Student: The target's only tryptophan sits in a loop at the binding site. The protein is a DinB-like domain-containing protein from Flavobacterium, possibly just one domain of it: MDKNIATELDKAMQETISLISSANESDINKVPFKGSWTAAQTARHLIKAGNGMAEMFSTEAPKANREADEKASELKEMLLDFDLKMNSPDFIVPEDKQYNKKELITGTESIRSQTVEVLRNAQLDEIPETEDDNPLKGYTKLELLHFAVYHTQRHNRQIRNILNAL

The starting design is a minibinder of 84 residues: MDKYEVIDEYFERFSKKDPGEPIDSAFLQSFTDLYADEFTKEERKKLLKKALEELENAKNPEEKKKAIQKIRLIRRAKILLYLN

Predicted complex (target, then binder):
Amino acid sequence: MDKNIATELDKAMQETISLISSANESDINKVPFKGSWTAAQTARHLIKAGNGMAEMFSTEAPKANREADEKASELKEMLLDFDLKMNSPDFIVPEDKQYNKKELITGTESIRSQTVEVLRNAQLDEIPETEDDNPLKGYTKLELLHFAVYHTQRHNRQIRNILNAL
Amino acid sequence: MDKYEVIDEYFERFSKKDPGEPIDSAFLQSFTDLYADEFTKEERKKLLKKALEELENAKNPEEKKKAIQKIRLIRRAKILLYLN
């Protein structure tokens, strides 16, 4: 049942690796136009977003009192609506630096493998306990898995567009 | 209009929408731009805290729906700003 979504996450993260692997070190660090992230910065963002994901899936949490996938379609609609502008003014490039290609691939692979492993036994109908100000508060692990798929797919499209615009 | 009057109009308009209805992309983008550009981080935190208190203190289904929709709109905007 939930195997399809875990497979989609694995596939999405493999696509991130493939996109970064397909470009040389210089190209992944090129800004394609003013105001854009580089492909490397986008991949780094995905690594930061994925940190702690395996721990979240493997940490026991209260069972949801609703269908585990009830809110998944709302996340899909938002994250895969490519007409939404992602020009967050608070999304600051913390490091104006060149990123190492091998480190990005290794970091993404590490998150992918750890997350796929724990998903084998995760209880996806649980709602992780988080701070009130966490924007993802109240979603089940299954819905957060859906979020991870769509978030990765959206940024993969961004990486592809960046590399094509060089 | 001051920024609190403007944002309250967004909340009022959204509170009338069906909870199962998808959020219109243009509406969400417009709200998110206001929320990000006109409010400090601390002010945004207070907006969420107030909405959570409104939910806790709701006396009837209509007040509960209004608070839930406000929280939903704020959290969708935060996803666009902080996780994307």

How do they meet?

Tutor: The binder's fourth helix and tail lie against target E74, M78, M86 and the loop from D132 to K137, while its second helix meets target D81, L84 and K85. All structures and outcomes here come from computation, and none from experiment.

Student: Does L52->K + R76->H + L81->Y outperform the starting design at binding?

Tutor: No, it is predicted to underperform. Binder L52 rested on target D132, R76 formed a salt bridge with target E74 and touched M78, and L81 grazed target S88 and P89. The variant has no reliable placement, so I cannot single out a swap.

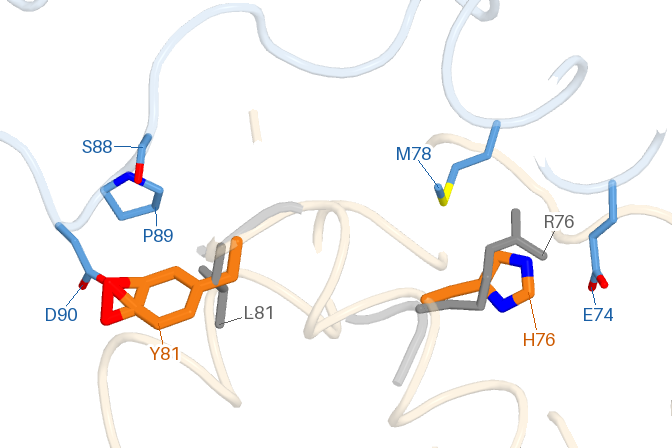
R76->H and L81->Y near target E74, M78, S88 and P89, with old side chains gray, new ones orange and target residues blue. In every panel, a dashed line is a polar contact in that particular model; the description keeps to bonds found in a majority of the models.

Student: Comment on whether R76->Y + L80->M + Y82->N favours or disfavours binding.

Tutor: It is predicted to disfavour binding. In the fourth helix, binder R76 paired with target E74, L80 lay against target M78 and M86, and Y82 had no lasting partner. Again no dependable pose emerges to show which swap matters.

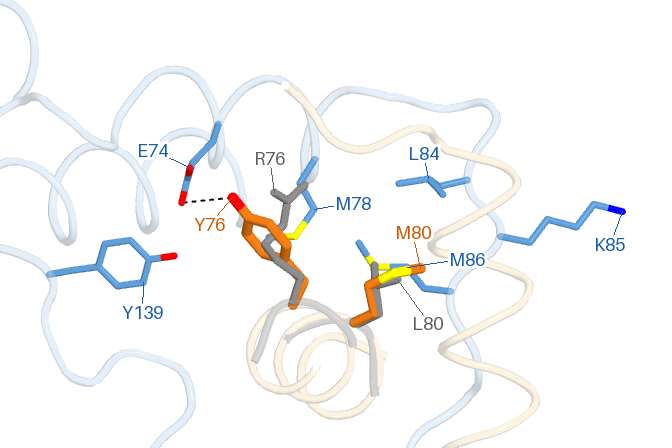
R76->Y and L80->M near target E74, M78 and M86.

Student: Would R75->S make the binder better?

Tutor: Probably not; the prediction looks worse. Binder R75, in the fourth helix, hydrogen-bonded to the backbone of target D132 and lay along K137. The new pose is uncertain, but serine is presumably too short to do the same.

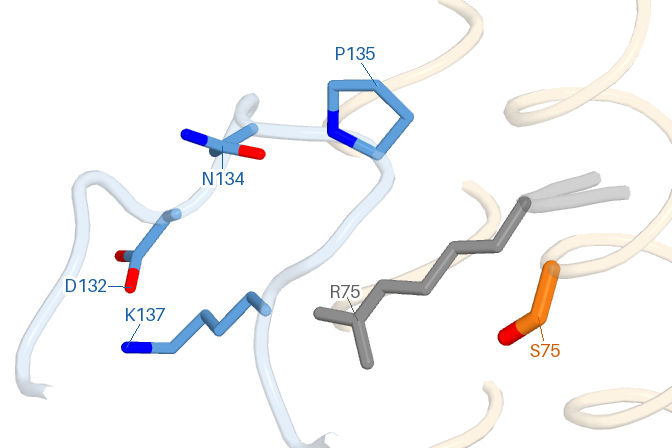
R75->S near target D132 and K137.

Student: Does K78->M outperform the working design?

Tutor: Yes, by a wide predicted margin, and it is carried forward. Binder K78, in the same helix, hydrogen-bonded to the backbone of target D133 and touched P135. Methionine gives up the bond and nestles against both. It may cover the proline ring without the cost of burying a charge.

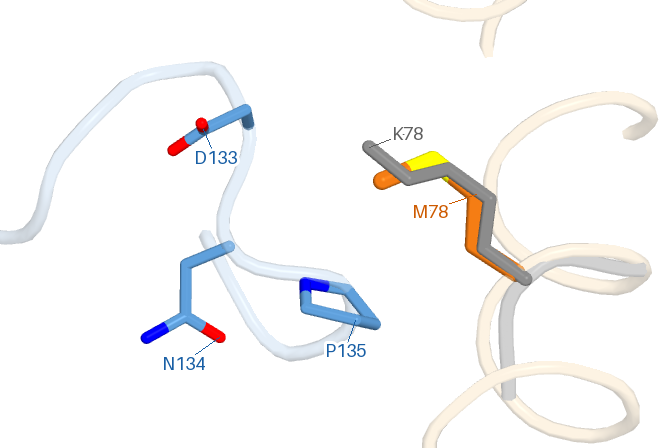
K78->M near target D133 and P135.

Student: Does S25->N favour or disfavour binding?

Tutor: It favours predicted binding, so it stays. Binder S25, in the second helix, hydrogen-bonded to target D81. Asparagine keeps that bond, adds one to the backbone of target E77 and touches L84. Its longer amide seems able to bridge these neighbours.

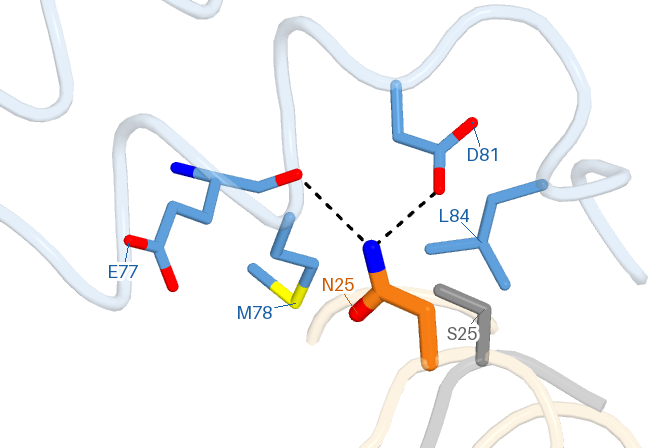
S25->N near target E77, D81 and L84.

Student: Would L81->M improve the binder?

Tutor: Probably not; it is computed to be worse. This fourth-helix position trades target P89 for M86. Binder T32 and D33 gain contacts with target M86 and N87 respectively, but binder L83 leaves target F147. The contacts alone do not explain why the exchange is unfavourable.

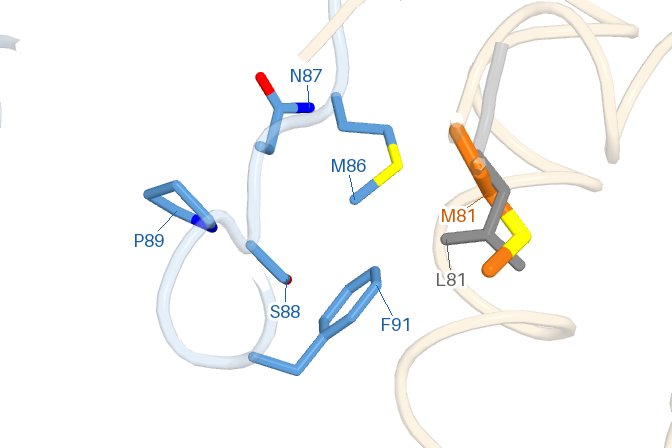
L81->M near target M86, N87 and P89.

Student: Does R76->L outperform the working design?

Tutor: Yes, it is predicted to, and it is kept. Binder R76 loses its salt bridge to target E74, while leucine stays against target M78. A nonpolar partner for that methionine may be worth more than the ion pair, which has to compete with water.

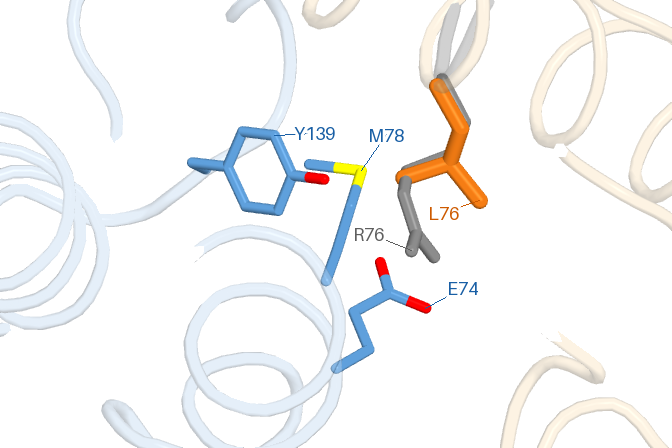
R76->L near target E74 and M78.

Student: Comment on how P22->M + D37->E + N84->Q affects binding.

Tutor: It favours binding in the prediction, and all three are carried forward. Binder P22, in a loop, had no regular partner; methionine lies across target S73, E74 and E77, and neighbouring binder I23 gains a backbone hydrogen bond to E74. Binder E37, in the second helix, newly brushes target N87. At the tail, Q84 adds a hydrogen bond to target R154, which asparagine only touched, and reaches target M86. The credit cannot be divided.

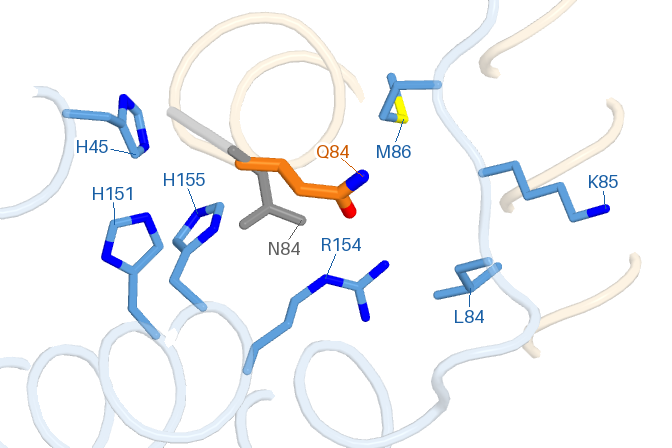
N84->Q near target M86 and R154.

Student: Would R75->N make the binder better?

Tutor: Probably not; the prediction looks much worse. Asparagine touches target P135 but loses arginine's bond to the D132 backbone and its contact with K137. Binder M78 also slips off target D133. A short polar side chain apparently cannot span this loop.

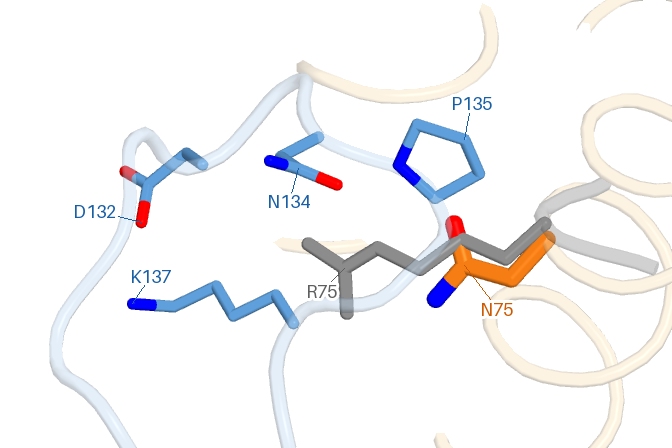
R75->N near target D132, P135 and K137.

Student: Does E21->K outperform the working design?

Tutor: No, they are predicted to perform alike, so E21 remains. Either side chain in this binder loop only skims target E74, probably too loosely for the charge reversal to matter.

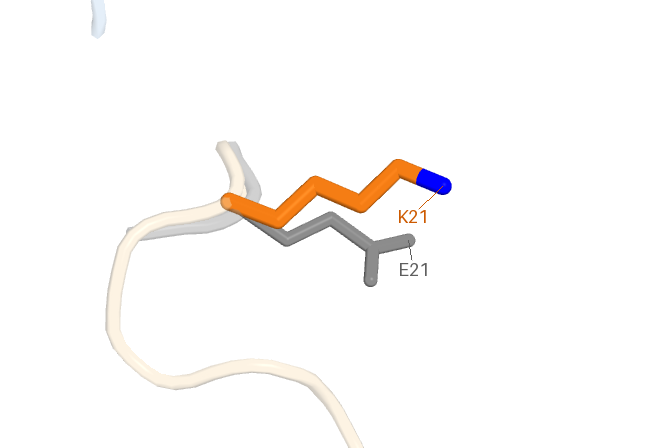
E21->K, with no target residue close enough to be drawn.

Student: Does R44->H + L76->I + L83->I favour or disfavour binding?

Tutor: It strongly disfavours predicted binding. Binder position 44, in the third helix, stays away from the target. Binder L76, by now resting on target E74, touches M78 too as isoleucine. In the tail, I83 keeps target P135 and F147 but loses L136 and a backbone hydrogen bond to H151. Despite some new packing elsewhere, binder I23 and N25 lose their bonds to target E74 and E77. Isoleucine's branching near the backbone may disturb the fit, but no swap is isolated.

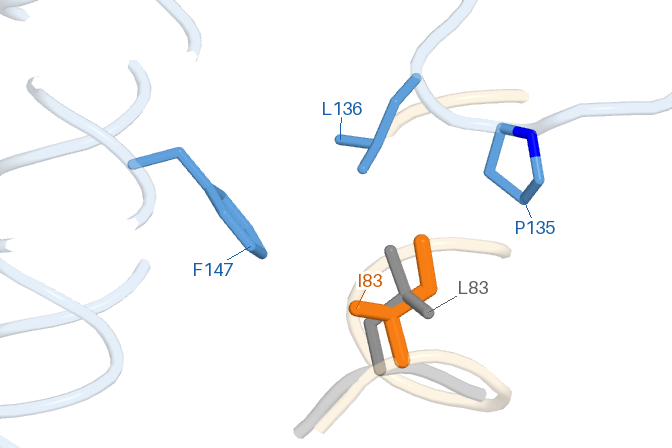
L83->I near target P135, L136 and F147.

Student: Would L80->V + Y82->M + Q84->N improve the binder?

Tutor: Probably, yes, says the prediction, and the set is kept. Binder position 80 moves from target M78, L84 and M86 to L84 and K85. Binder M82 grazes target H45, P135 and F147, where tyrosine had no stable contact. Binder Q84 met target M86 and R154; the restored asparagine lies against the tryptophan, W37, bonds to Q158 and bonds to R154 through its own backbone.

Binder L83 leaves target P135, L136 and F147 for L79, while binder L28 gains target L84 and D33 bonds to target N87. The tail seems to settle into a new seat, which I cannot attribute to one swap.

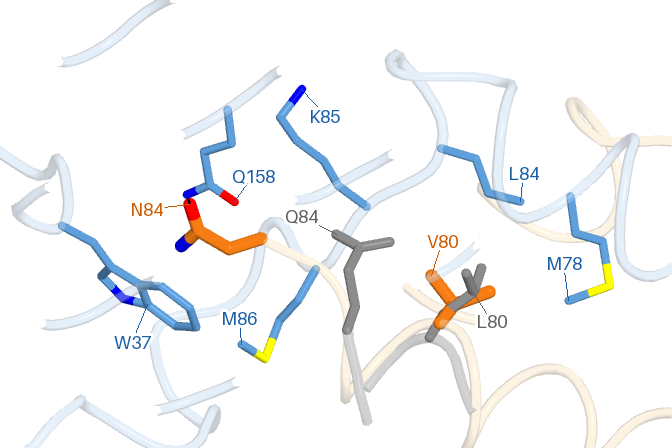
Q84->N and L80->V near target W37, L84, K85 and Q158, with the old binder laid onto the new pose.

Student: Does N84->E outperform the working design?

Tutor: No, it is predicted to underperform. The binder's last residue leaves target W37, R154 and Q158, bonding instead to the M86 backbone and touching F91. Binder N25 and L28 lose target L84, and D33 loses its bond to target N87. A longer, charged side chain may fit asparagine's niche poorly, even with an arginine nearby.

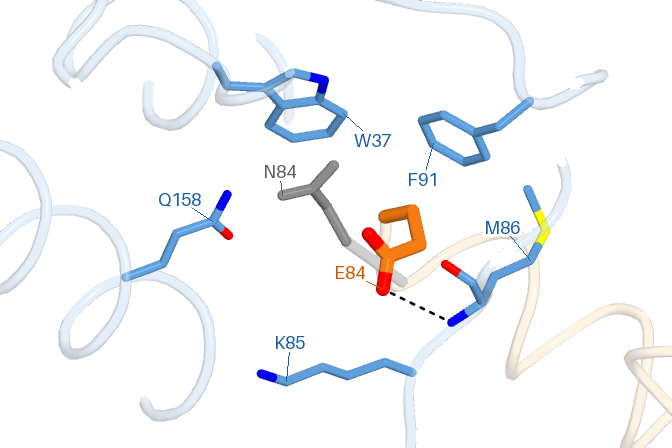
N84->E near target W37, M86, F91 and Q158.

Student: Comment on whether I23->P favours or disfavours binding.

Tutor: It is computed to disfavour binding heavily. Binder I23 lay against target E74 and bonded to it through the backbone; proline does neither. Binder M22 slides from target S73 and E77 to M78, and N25 loses its bond to E77. Proline has no backbone NH to donate and restricts the loop's shape, either of which could explain this.

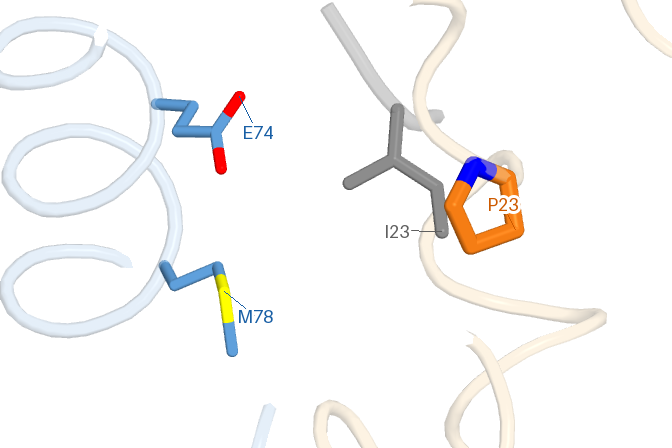
I23->P near target E74 and M78.

Student: Would E37->D make the binder better?

Tutor: Probably not; the prediction looks unchanged, and E37 stays. Binder E37 just brushes target S88, whereas aspartate hydrogen-bonds to it. At the edge of the interface, that bond may merely replace one to water.

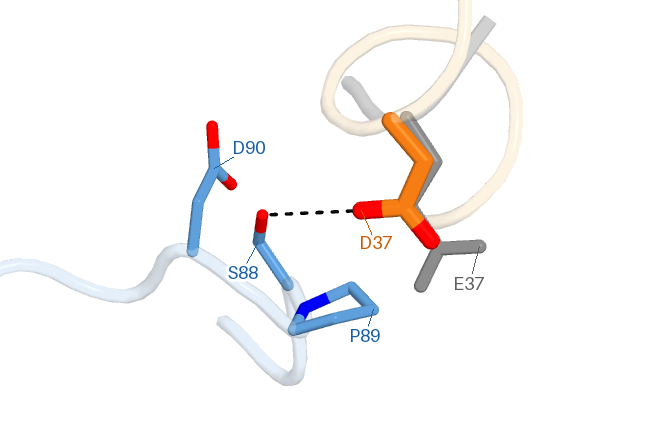
E37->D near target S88.

Student: Does Q29->D + M78->Y + L81->M outperform the working design?

Tutor: No, it is predicted to fall far short. Binder D29, in the second helix, keeps glutamine's contact with target L84 and its bond to the K85 backbone. Binder Y78 keeps target P135 but loses D133, and M81 exchanges packing on target M86 for a backbone bond to S88. Binder N25 and L28 also come off target L84. The methionine at 81 was unfavourable alone earlier, but any of the three could contribute.

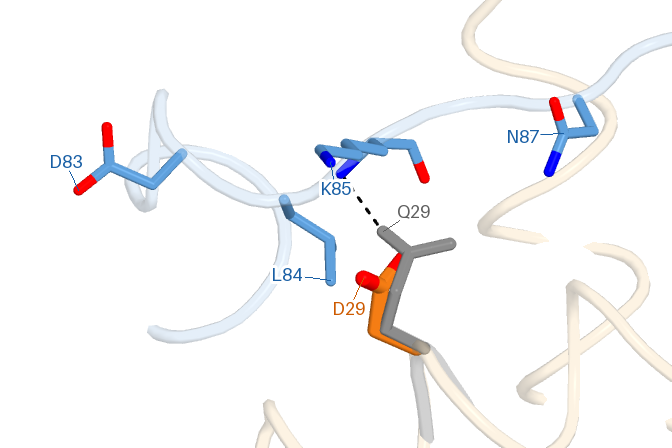
Q29->D near target L84 and K85.

Student: Does R75->K favour or disfavour binding?

Tutor: It sharply disfavours predicted binding. Lysine keeps the positive charge and the bond to the backbone of target D132, but rests on P135 instead of K137. Binder M78 loses target D133, and N84 loses its bond to target Q158. Charge and that backbone bond seem insufficient; arginine's reach and flat guanidinium group may be what seats this loop.

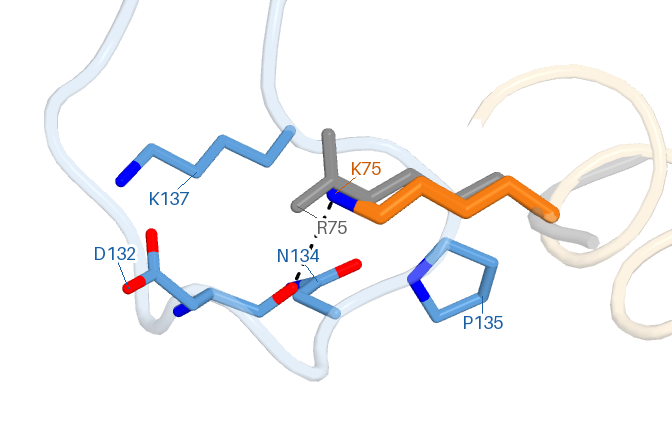
R75->K near target D132, P135 and K137.

Student: Which design is best overall?

Tutor: The working design, carrying P22->M + S25->N + D37->E + R76->L + K78->M + L80->V + Y82->M. It is predicted to bind far better than the start, with a confidently modelled interface: MDKYEVIDEYFERFSKKDPGEMIDNAFLQSFTDLYAEEFTKEERKKLLKKALEELENAKNPEEKKKAIQKIRLIRLAMIVLMLN

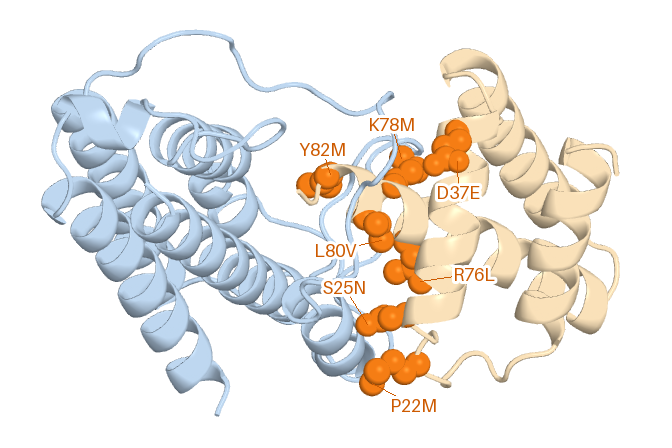
The whole final complex, with the target pale blue, the binder pale orange and side chains that differ from the start as orange spheres.

Student: So what does this target want from a binder?

Tutor: Against the target loop from D132 to K137, the predictions favour arginine at binder 75 and methionine at 78, the swap behind the only large gain in a single step. Over target M78, they favour leucine at binder 76, beside I79, which also covers target P135, L136 and Y139.

Along target E74 to L84, they favour a binder loop whose backbone at 23 can bond to E74, and asparagine at 25 to bridge E77 and D81. At the tail, they prefer leucine at 81 on target M86, and asparagine at 84 among target W37, R154 and Q158. Binder M22, V80 and M82 belong to the best design, but each arrived with other swaps.

The predictions argue against serine, asparagine or even lysine at binder 75, proline at 23, methionine at 81 and glutamate at 84. The swaps at peripheral binder positions 21 and 37 change little. An extra polar bond is no guarantee: two of the predicted gains come from giving one up for nonpolar packing.